The site on this bacterial kinase inhibitor protein posed a problem of mixed chemistry. Built mostly from loops, it set aromatic rings, a methionine and a run of prolines beside charged side chains and exposed backbone, so a binder had to cover nonpolar surface while also accommodating polar groups. All structures and binding effects described here were predicted by computation, and none was measured.

Target sequence: MFKLWSNSYKEGDTMPKAQCFNGMGQDGDNLSPSLFWENAPKGTKSFVITMFDPDAPTGSGWWHWVVVNIPATVTHLEEGASSKKMPEDSIQIRNDFSFYEYGGAAPPPGVKHRYIITIHAMDVEKLDITKDVSPAFVGFNTHFHSLGSAQLTCFVETEK

Starting design, a 73-residue minibinder: SELPPSEPARLYLNWARSAVAFFRRRVAAARRAGDVLDERANREQLEMFEEIRAKAEVQYAREVRRERRRRGR

The predicted pose of the binder on its target:
């Protein structure tokens, strides 16, 4: 079974301070989590990784991180890879904070938010897209090229 | 004892203000850099959070008024 995990946190954990945003009322470090995956479907030629908050009160959630064209030979990302070093040929797409990196949690207070990381195994080596396409456009391409996916979810609830 | 309804509304308003401040700084930085695409993208987010902040201010004022009426009778 295609599997995704982290050494930064476990499925269902509260997002560590290290992964929380360093602004908008959060005092985090904005470090992308370490990510590891295995058992990708046969025929996988690249990966797409996203982090999405469906509970953001925008009508369309909040896309915190969108990465495309991760080579099929890559098996993990170290903690902080977003700001340090991403795999060759990968592209970090403009997120909903409007920058090209991981953006950690900065939810409004009083409501528990899900932060869902998804890895998609793609049947193409590269998507021919620019870093300024929308996360929705990446989603469209993922829909037609995904051979399978795995998820890892953490939560943030700021105090009331 | 439980917090008055104005307190959650105040925290939400403070969050909305912090988001507005964040995107204002991003717009200013993009303008100084001459980055038209970056400025446009951040201005769209700023406009959304200004609307959120404005609604949060109205809601906070409503909760404060309700709280005063209960106390002042």

The binder met the site with two helices. Each step applied mutations to the baseline, the best design up to that point, and was compared with it. Mutations always refer to the binder, and residues of the other chain are marked as the target's.

## Step 1: S18V/A41L/M48Y

S18 in helix 1 lay against target M24, while in helix 2 A41 touched target R94 and M48 touched target T58 and W62. The triple mutant was predicted to bind worse. V18 and L41 kept the same partners, and Y48 hydrogen-bonded to the backbone of target P57 but left W62. Binder F23 and R26 also lost target F97 and F99, respectively, suggesting that the added bulk disturbed the fit.

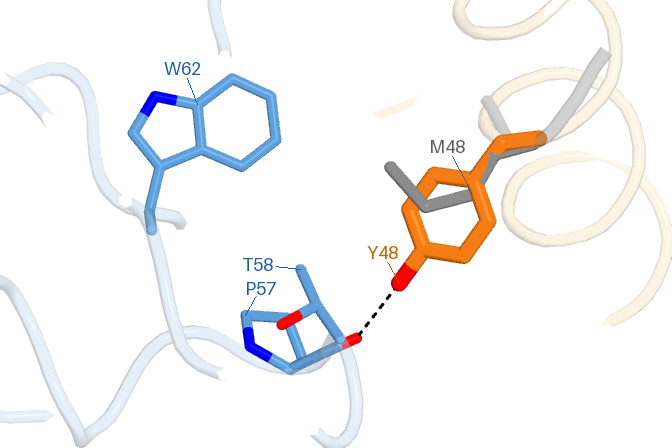
M48Y near target P57, T58 and W62, with the old side chain gray, the new one orange and target residues blue. Dashes in these pictures mark polar contacts in a single prediction; only those that persist from model to model count as bonds in the text.

## Step 2: D38Y

D38 in helix 2 formed a salt bridge with target R94. With tyrosine there, the modelled interface deteriorated. The ring rested on target S98, but the salt bridge was gone, as was the hydrogen bond from binder R26 to the S98 backbone. The carboxylate may have been needed to offset the neighboring positive charges of binder R26 and target R94.

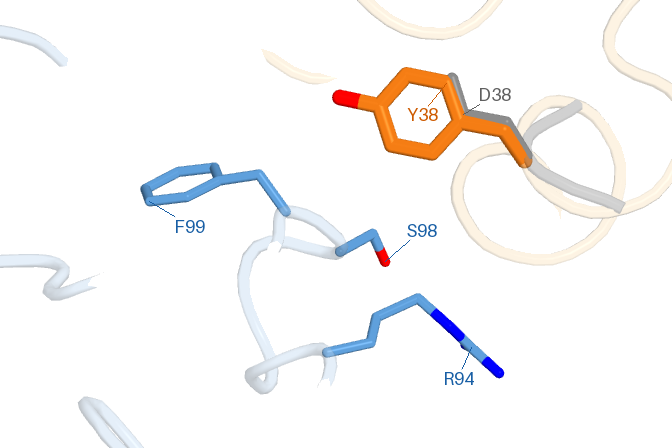
D38Y with target R94, S98 and F99.

## Step 3: W15L

W15 in helix 1 lay across target P107, P108 and P109 and hydrogen-bonded to the backbone of target A106. The leucine variant was a far poorer predicted binder, and no reliable binding mode emerged. Proline rings stack well on a broad aromatic face, and leucine probably failed because it offered neither that face nor the indole NH.

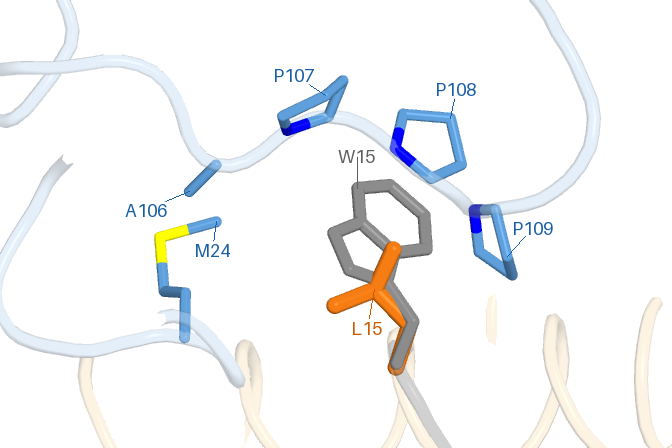
W15L, superposed on the earlier pose, with target M24, A106 and P107 to P109.

## Step 4: L11K/R26I/M48S

L11 touched target P109 and K160, and M48 touched target T58 and W62. R26 lay on target F99 and bonded to the backbone of target S98. The predicted effect was negative. K11 and I26 only grazed the target and S48 made no lasting contact, although binder N42 gained a hydrogen bond to target S98. Lost packing probably contributed, but the mutations could not be judged separately.

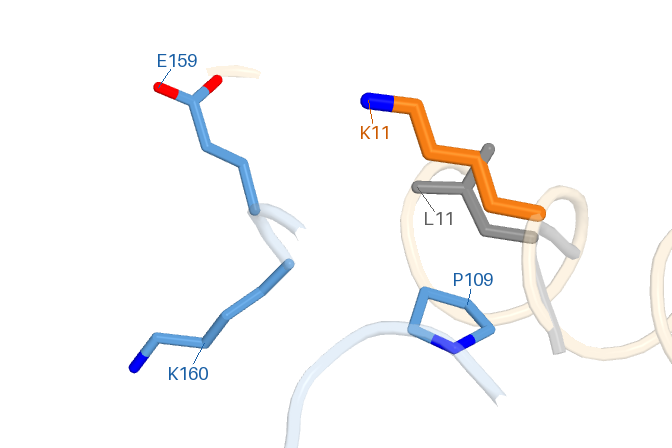
L11K with target P109, E159 and K160.

## Step 5: P8A/Y12R/W15L

In helix 1, P8 had no consistent partner, Y12 touched target P108, and W15 covered the target's proline run. This combination was predicted to bind far worse and could not be placed on the target with confidence. W15L alone had done the same, so little could be learned about the other two mutations.

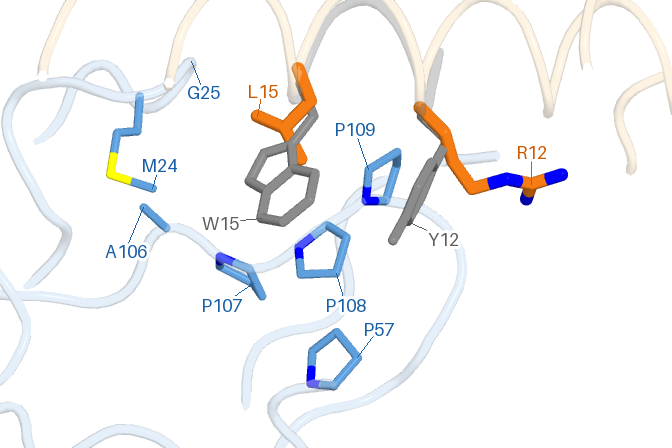
W15L and Y12R, superposed on the earlier pose, near target M24, P57 and A106 to P109.

## Step 6: Q45K

Q45 in helix 2 donated a hydrogen bond to the backbone of target D96. The modelled interface improved with lysine, and this variant became the baseline. K45 preserved the backbone bond and added a salt bridge to the D96 side chain. The gain likely came from one long, positively charged residue satisfying both parts of the aspartate.

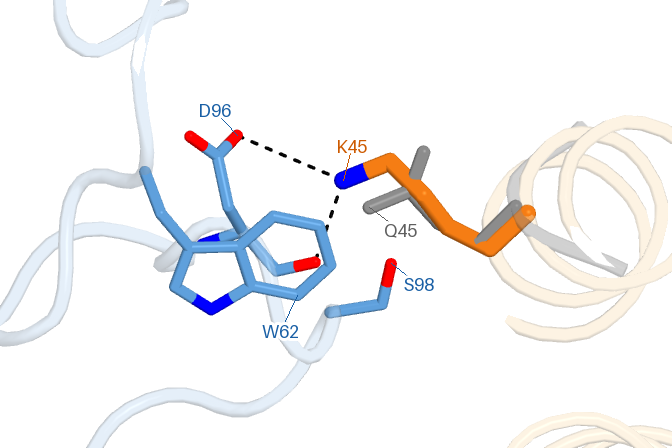
Q45K with target W62, D96 and S98.

## Step 7: W15L/F22W/R26Y

Along helix 1, W15 covered the target prolines, F22 sat among target F21, M24 and F99, and R26 engaged target S98 and F99. The mutations were predicted to be very harmful, leaving the binder without a dependable placement. Removing W15 could account for this by itself, and there was no sign that new aromatic rings farther along the helix compensated.

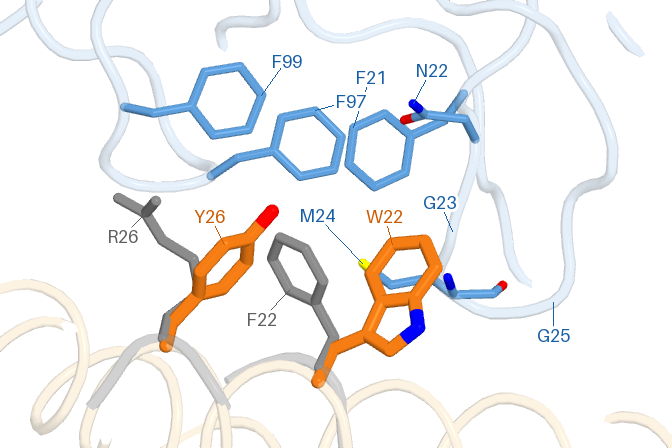
F22W and R26Y, superposed on the earlier pose, near target F21, M24, F97 and F99.

## Step 8: W15T

W15, still paired with target A106 and the adjoining prolines, was exchanged for a small polar residue. The variant was predicted to bind far worse, and its position on the target was uncertain. Threonine can donate a hydrogen bond but, like leucine, presumably lacked the reach and flat surface that this loop called for.

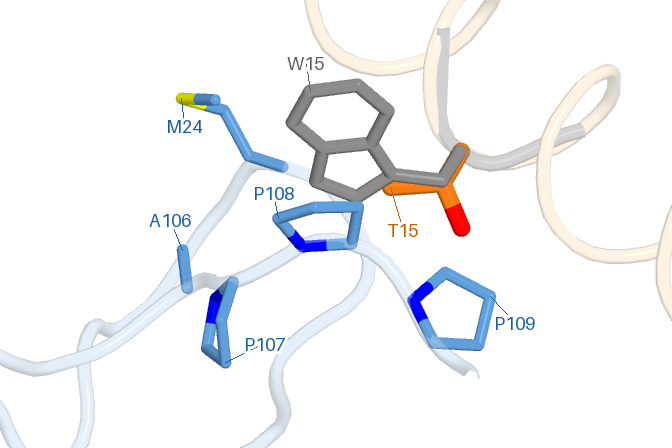
W15T, superposed on the earlier pose, with target M24, A106 and P107 to P109.

## Step 9: R26I/D38N/K45Q

R26 bonded to the backbone of target S98, while D38 and K45 formed salt bridges with target R94 and D96, respectively. The modelled interface deteriorated sharply. I26 and N38 made only marginal contact, and Q45 touched target W62 and kept the D96 backbone bond. Losing both salt bridges probably loosened helix 2, since binder L37 and A41 also lost their partners.

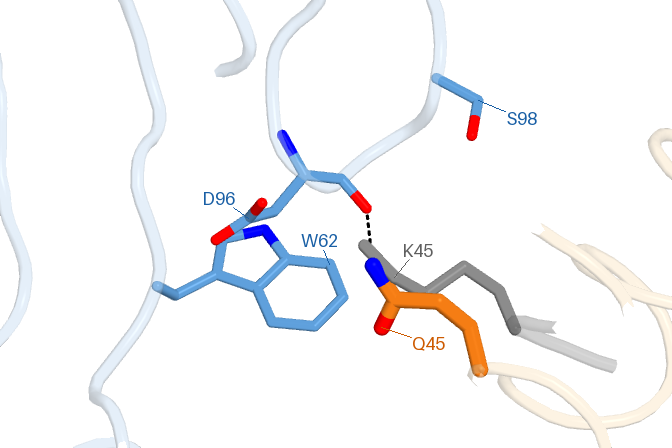
K45Q with target W62, D96 and S98.

## Step 10: A19Y

A19 in helix 1 touched only target M24. The tyrosine variant was a better predicted binder and replaced the baseline. Y19 reached target M24, W62, F97 and A106 and hydrogen-bonded to the A106 backbone. Alanine had apparently left a largely nonpolar hollow unfilled, which suited a ring tipped with a hydroxyl.

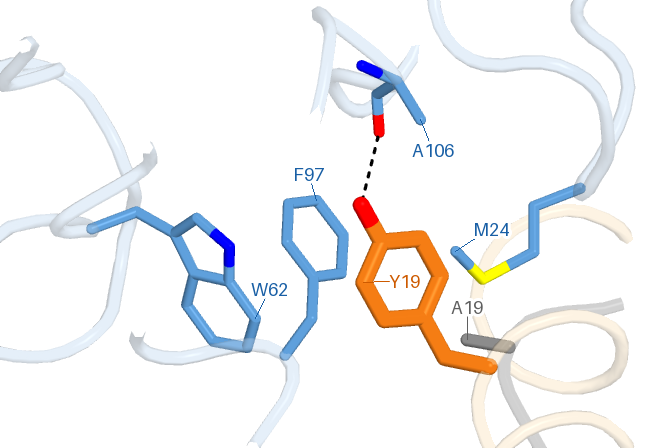
A19Y with target M24, W62, F97 and A106.

## Step 11: V36P

V36 in helix 2 had no regular contact with the target. Proline was predicted to be harmless, with no clear benefit, and the baseline stayed unchanged. P36 was likewise out of contact. Proline often disrupts helices, but it may have been tolerated because this position lay near the start of one.

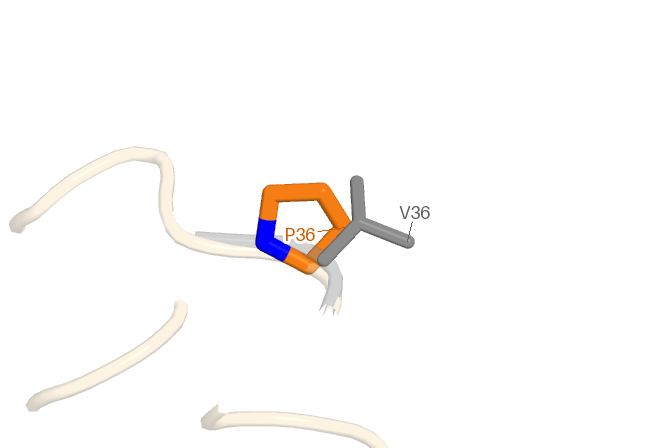
V36P, with no target residue close enough to be drawn.

## Step 12: F23I

F23 in helix 1 rested against target W62 and F97. The predicted effect of isoleucine was strongly negative, and no trustworthy arrangement of the complex was obtained. Hydrophobicity alone seemed insufficient, as a shorter, branched side chain could not reproduce the packing of one aromatic ring against two others.

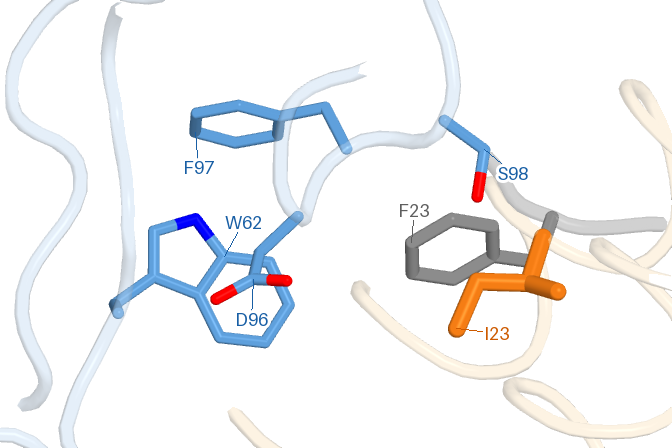
F23I with target W62, D96, F97 and S98.

## Step 13: Y19S/L37D/D38R

Y19 filled the hollow beside target W62, L37 lay against target D132, and D38 paired with target R94. The mutant was predicted to bind far worse. S19 retained only target M24, while D37 and R38 scarcely reached the target. Besides emptying the hollow, the mutations put like charges near target D132 and R94, and any of these changes might have contributed.

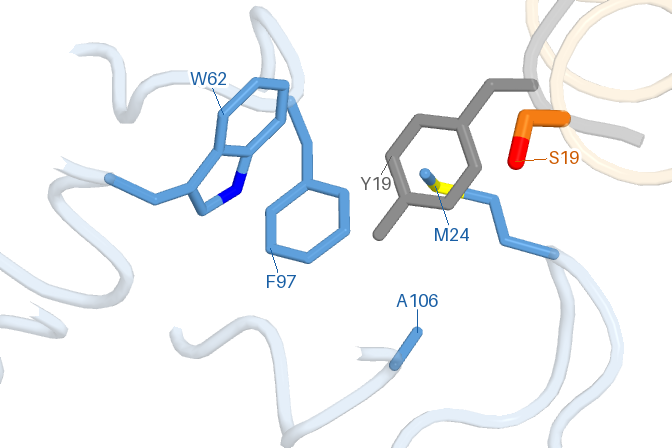
Y19S with target M24, W62, F97 and A106.

## Step 14: Y12F/Y19A/L37S

Y12 touched target P108, Y19 spanned target M24, W62, F97 and A106, and L37 touched target D132. Together the mutations were predicted to be harmful. F12 still met P108, but A19 kept only M24 and S37 lost D132. Undoing the gain of step 10 was a likely cause, possibly compounded by the smaller residue at position 37.

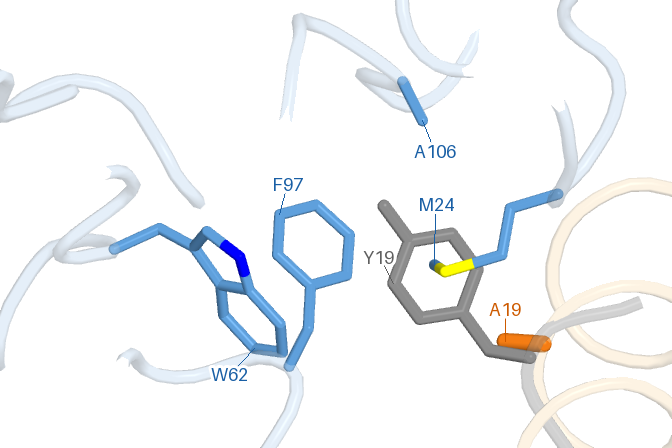
Y19A with target M24, W62, F97 and A106.

## Step 15: P8D/A16V/L37I

P8 and A16 in helix 1 had no stable partners, and L37 lay against target D132. This variant was predicted to bind better and was carried forward. D8 formed a salt bridge with target K160, V16 remained out of contact, and I37 kept D132. Binder L3 and L11 now also packed against K160, although L11 left target P109, and binder N42 bonded to the backbone of target S98. The new charge pair was a plausible contributor, but no variant isolated it.

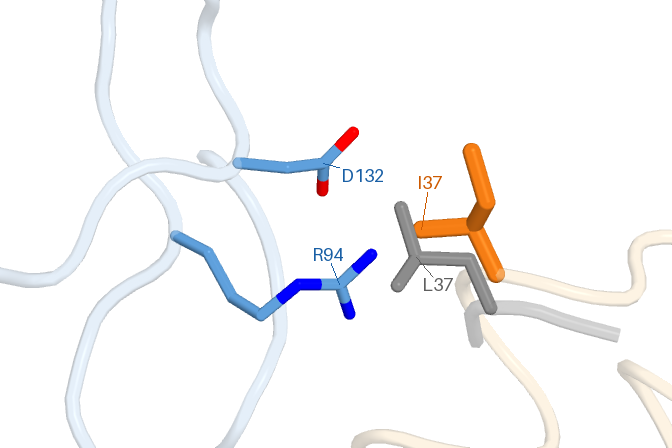
L37I with target R94 and D132.

## Step 16: Y12F/Y19A/K45Q

Y12 now only brushed target P108, Y19 occupied its hollow, and K45 held target D96. The result was a much poorer predicted binder. F12 packed against P108, but A19 touched only target M24 and Q45 kept the backbone bond without the salt bridge. Two individually favorable mutations had been reversed at once, which probably explained the drop.

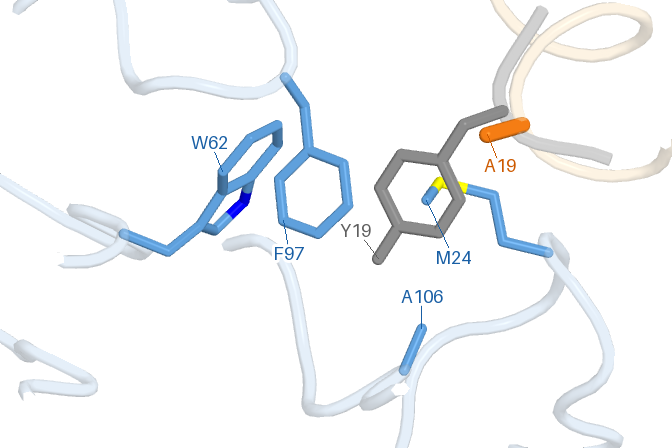
Y19A beside target M24, W62, F97 and A106.

## Step 17: F23V

F23 still contacted target W62 and F97. With valine in its place, the modelled interface deteriorated severely. V23 made no persistent contact, and the start of helix 1 seemed to shift, with binder D8 and L11 losing target K160. Taken with the isoleucine result, this suggested that the ring helped to position the whole helix.

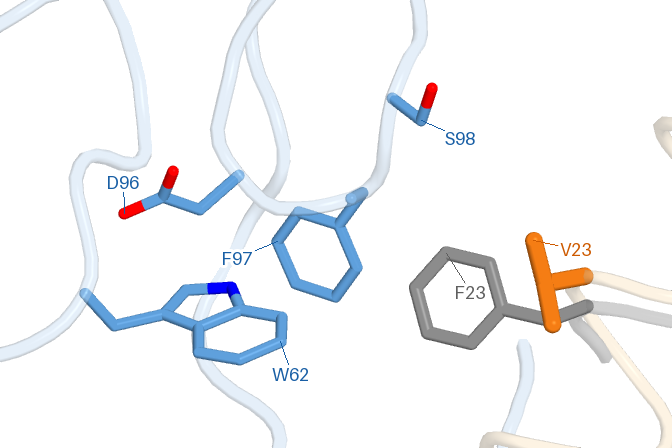
F23V with target W62, D96, F97 and S98.

## Step 18: Y19L

Y19 packed against target M24, W62, F97 and A106 and bonded to the A106 backbone. Leucine was predicted to bind worse. It reached only M24, and binder W15 lost its packing on target P109 and its bond to the backbone of target P107. Like alanine and serine, leucine appeared too short to span the hollow.

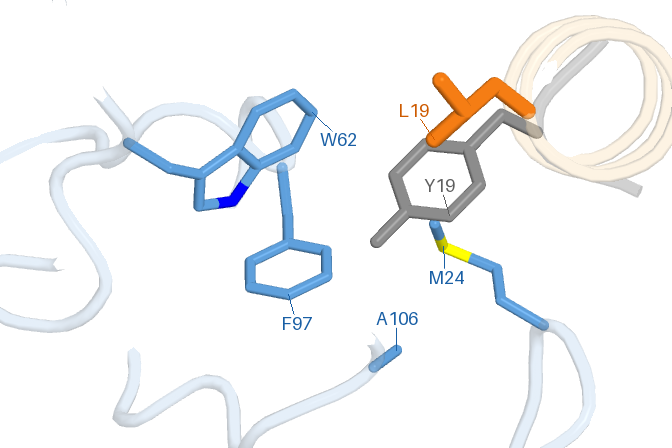
Y19L with target M24, W62, F97 and A106.

## Step 19: L3K/L11W/D38E

L3, in the loop before helix 1, and L11 both lay against target K160, while D38 paired with target R94. The predicted effect was strongly negative. K3 lost contact, perhaps repelled by K160, whereas W11 and E38 kept their partners. Binder I37 lost target D132, and binder N42 lost its bond to target S98. These modest changes did not clearly explain so large a drop.

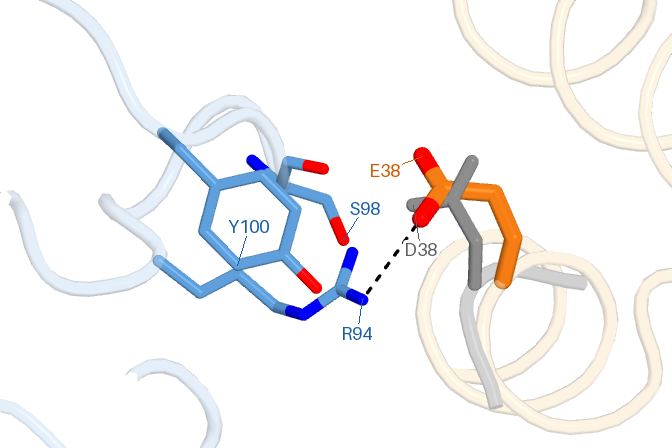
D38E with target R94, S98 and Y100.

## What the predictions favored

The best design came from step 15 and carried P8D/A16V/A19Y/L37I/Q45K. It was predicted to bind far better than the starting design, with a confidently modelled interface.

Final sequence: SELPPSEDARLYLNWVRSYVAFFRRRVAAARRAGDVIDERANREKLEMFEEIRAKAEVQYAREVRRERRRRGR

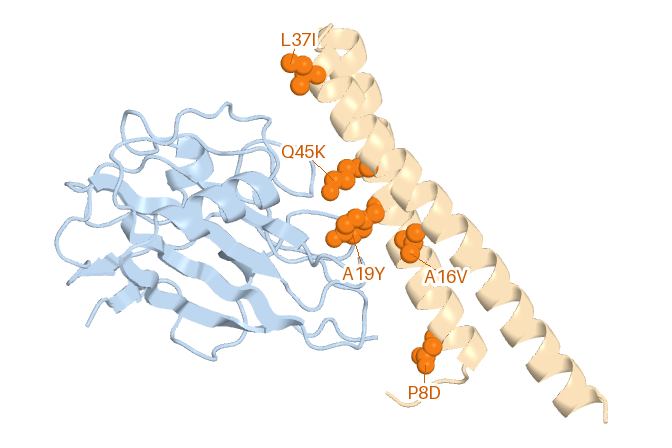
The final complex, with the target pale blue, the binder pale orange and side chains that differ from the start as orange spheres.

The predictions favored an aromatic face on helix 1: tryptophan at position 15 against the target prolines, tyrosine at 19 reaching the backbone of target A106, and phenylalanine at 23 against target W62 and F97. Binder F22 extended this face, although it was never varied alone.

Around that core, the predictions favored complementary charges, with lysine at 45 for target D96, aspartate at 38 for target R94 and, less certainly, aspartate at 8 for target K160. The main things to avoid were smaller, nonaromatic side chains at positions 15, 19 and 23, even hydrophobic ones, and loss of the helix 2 salt bridges, even in exchange for new packing.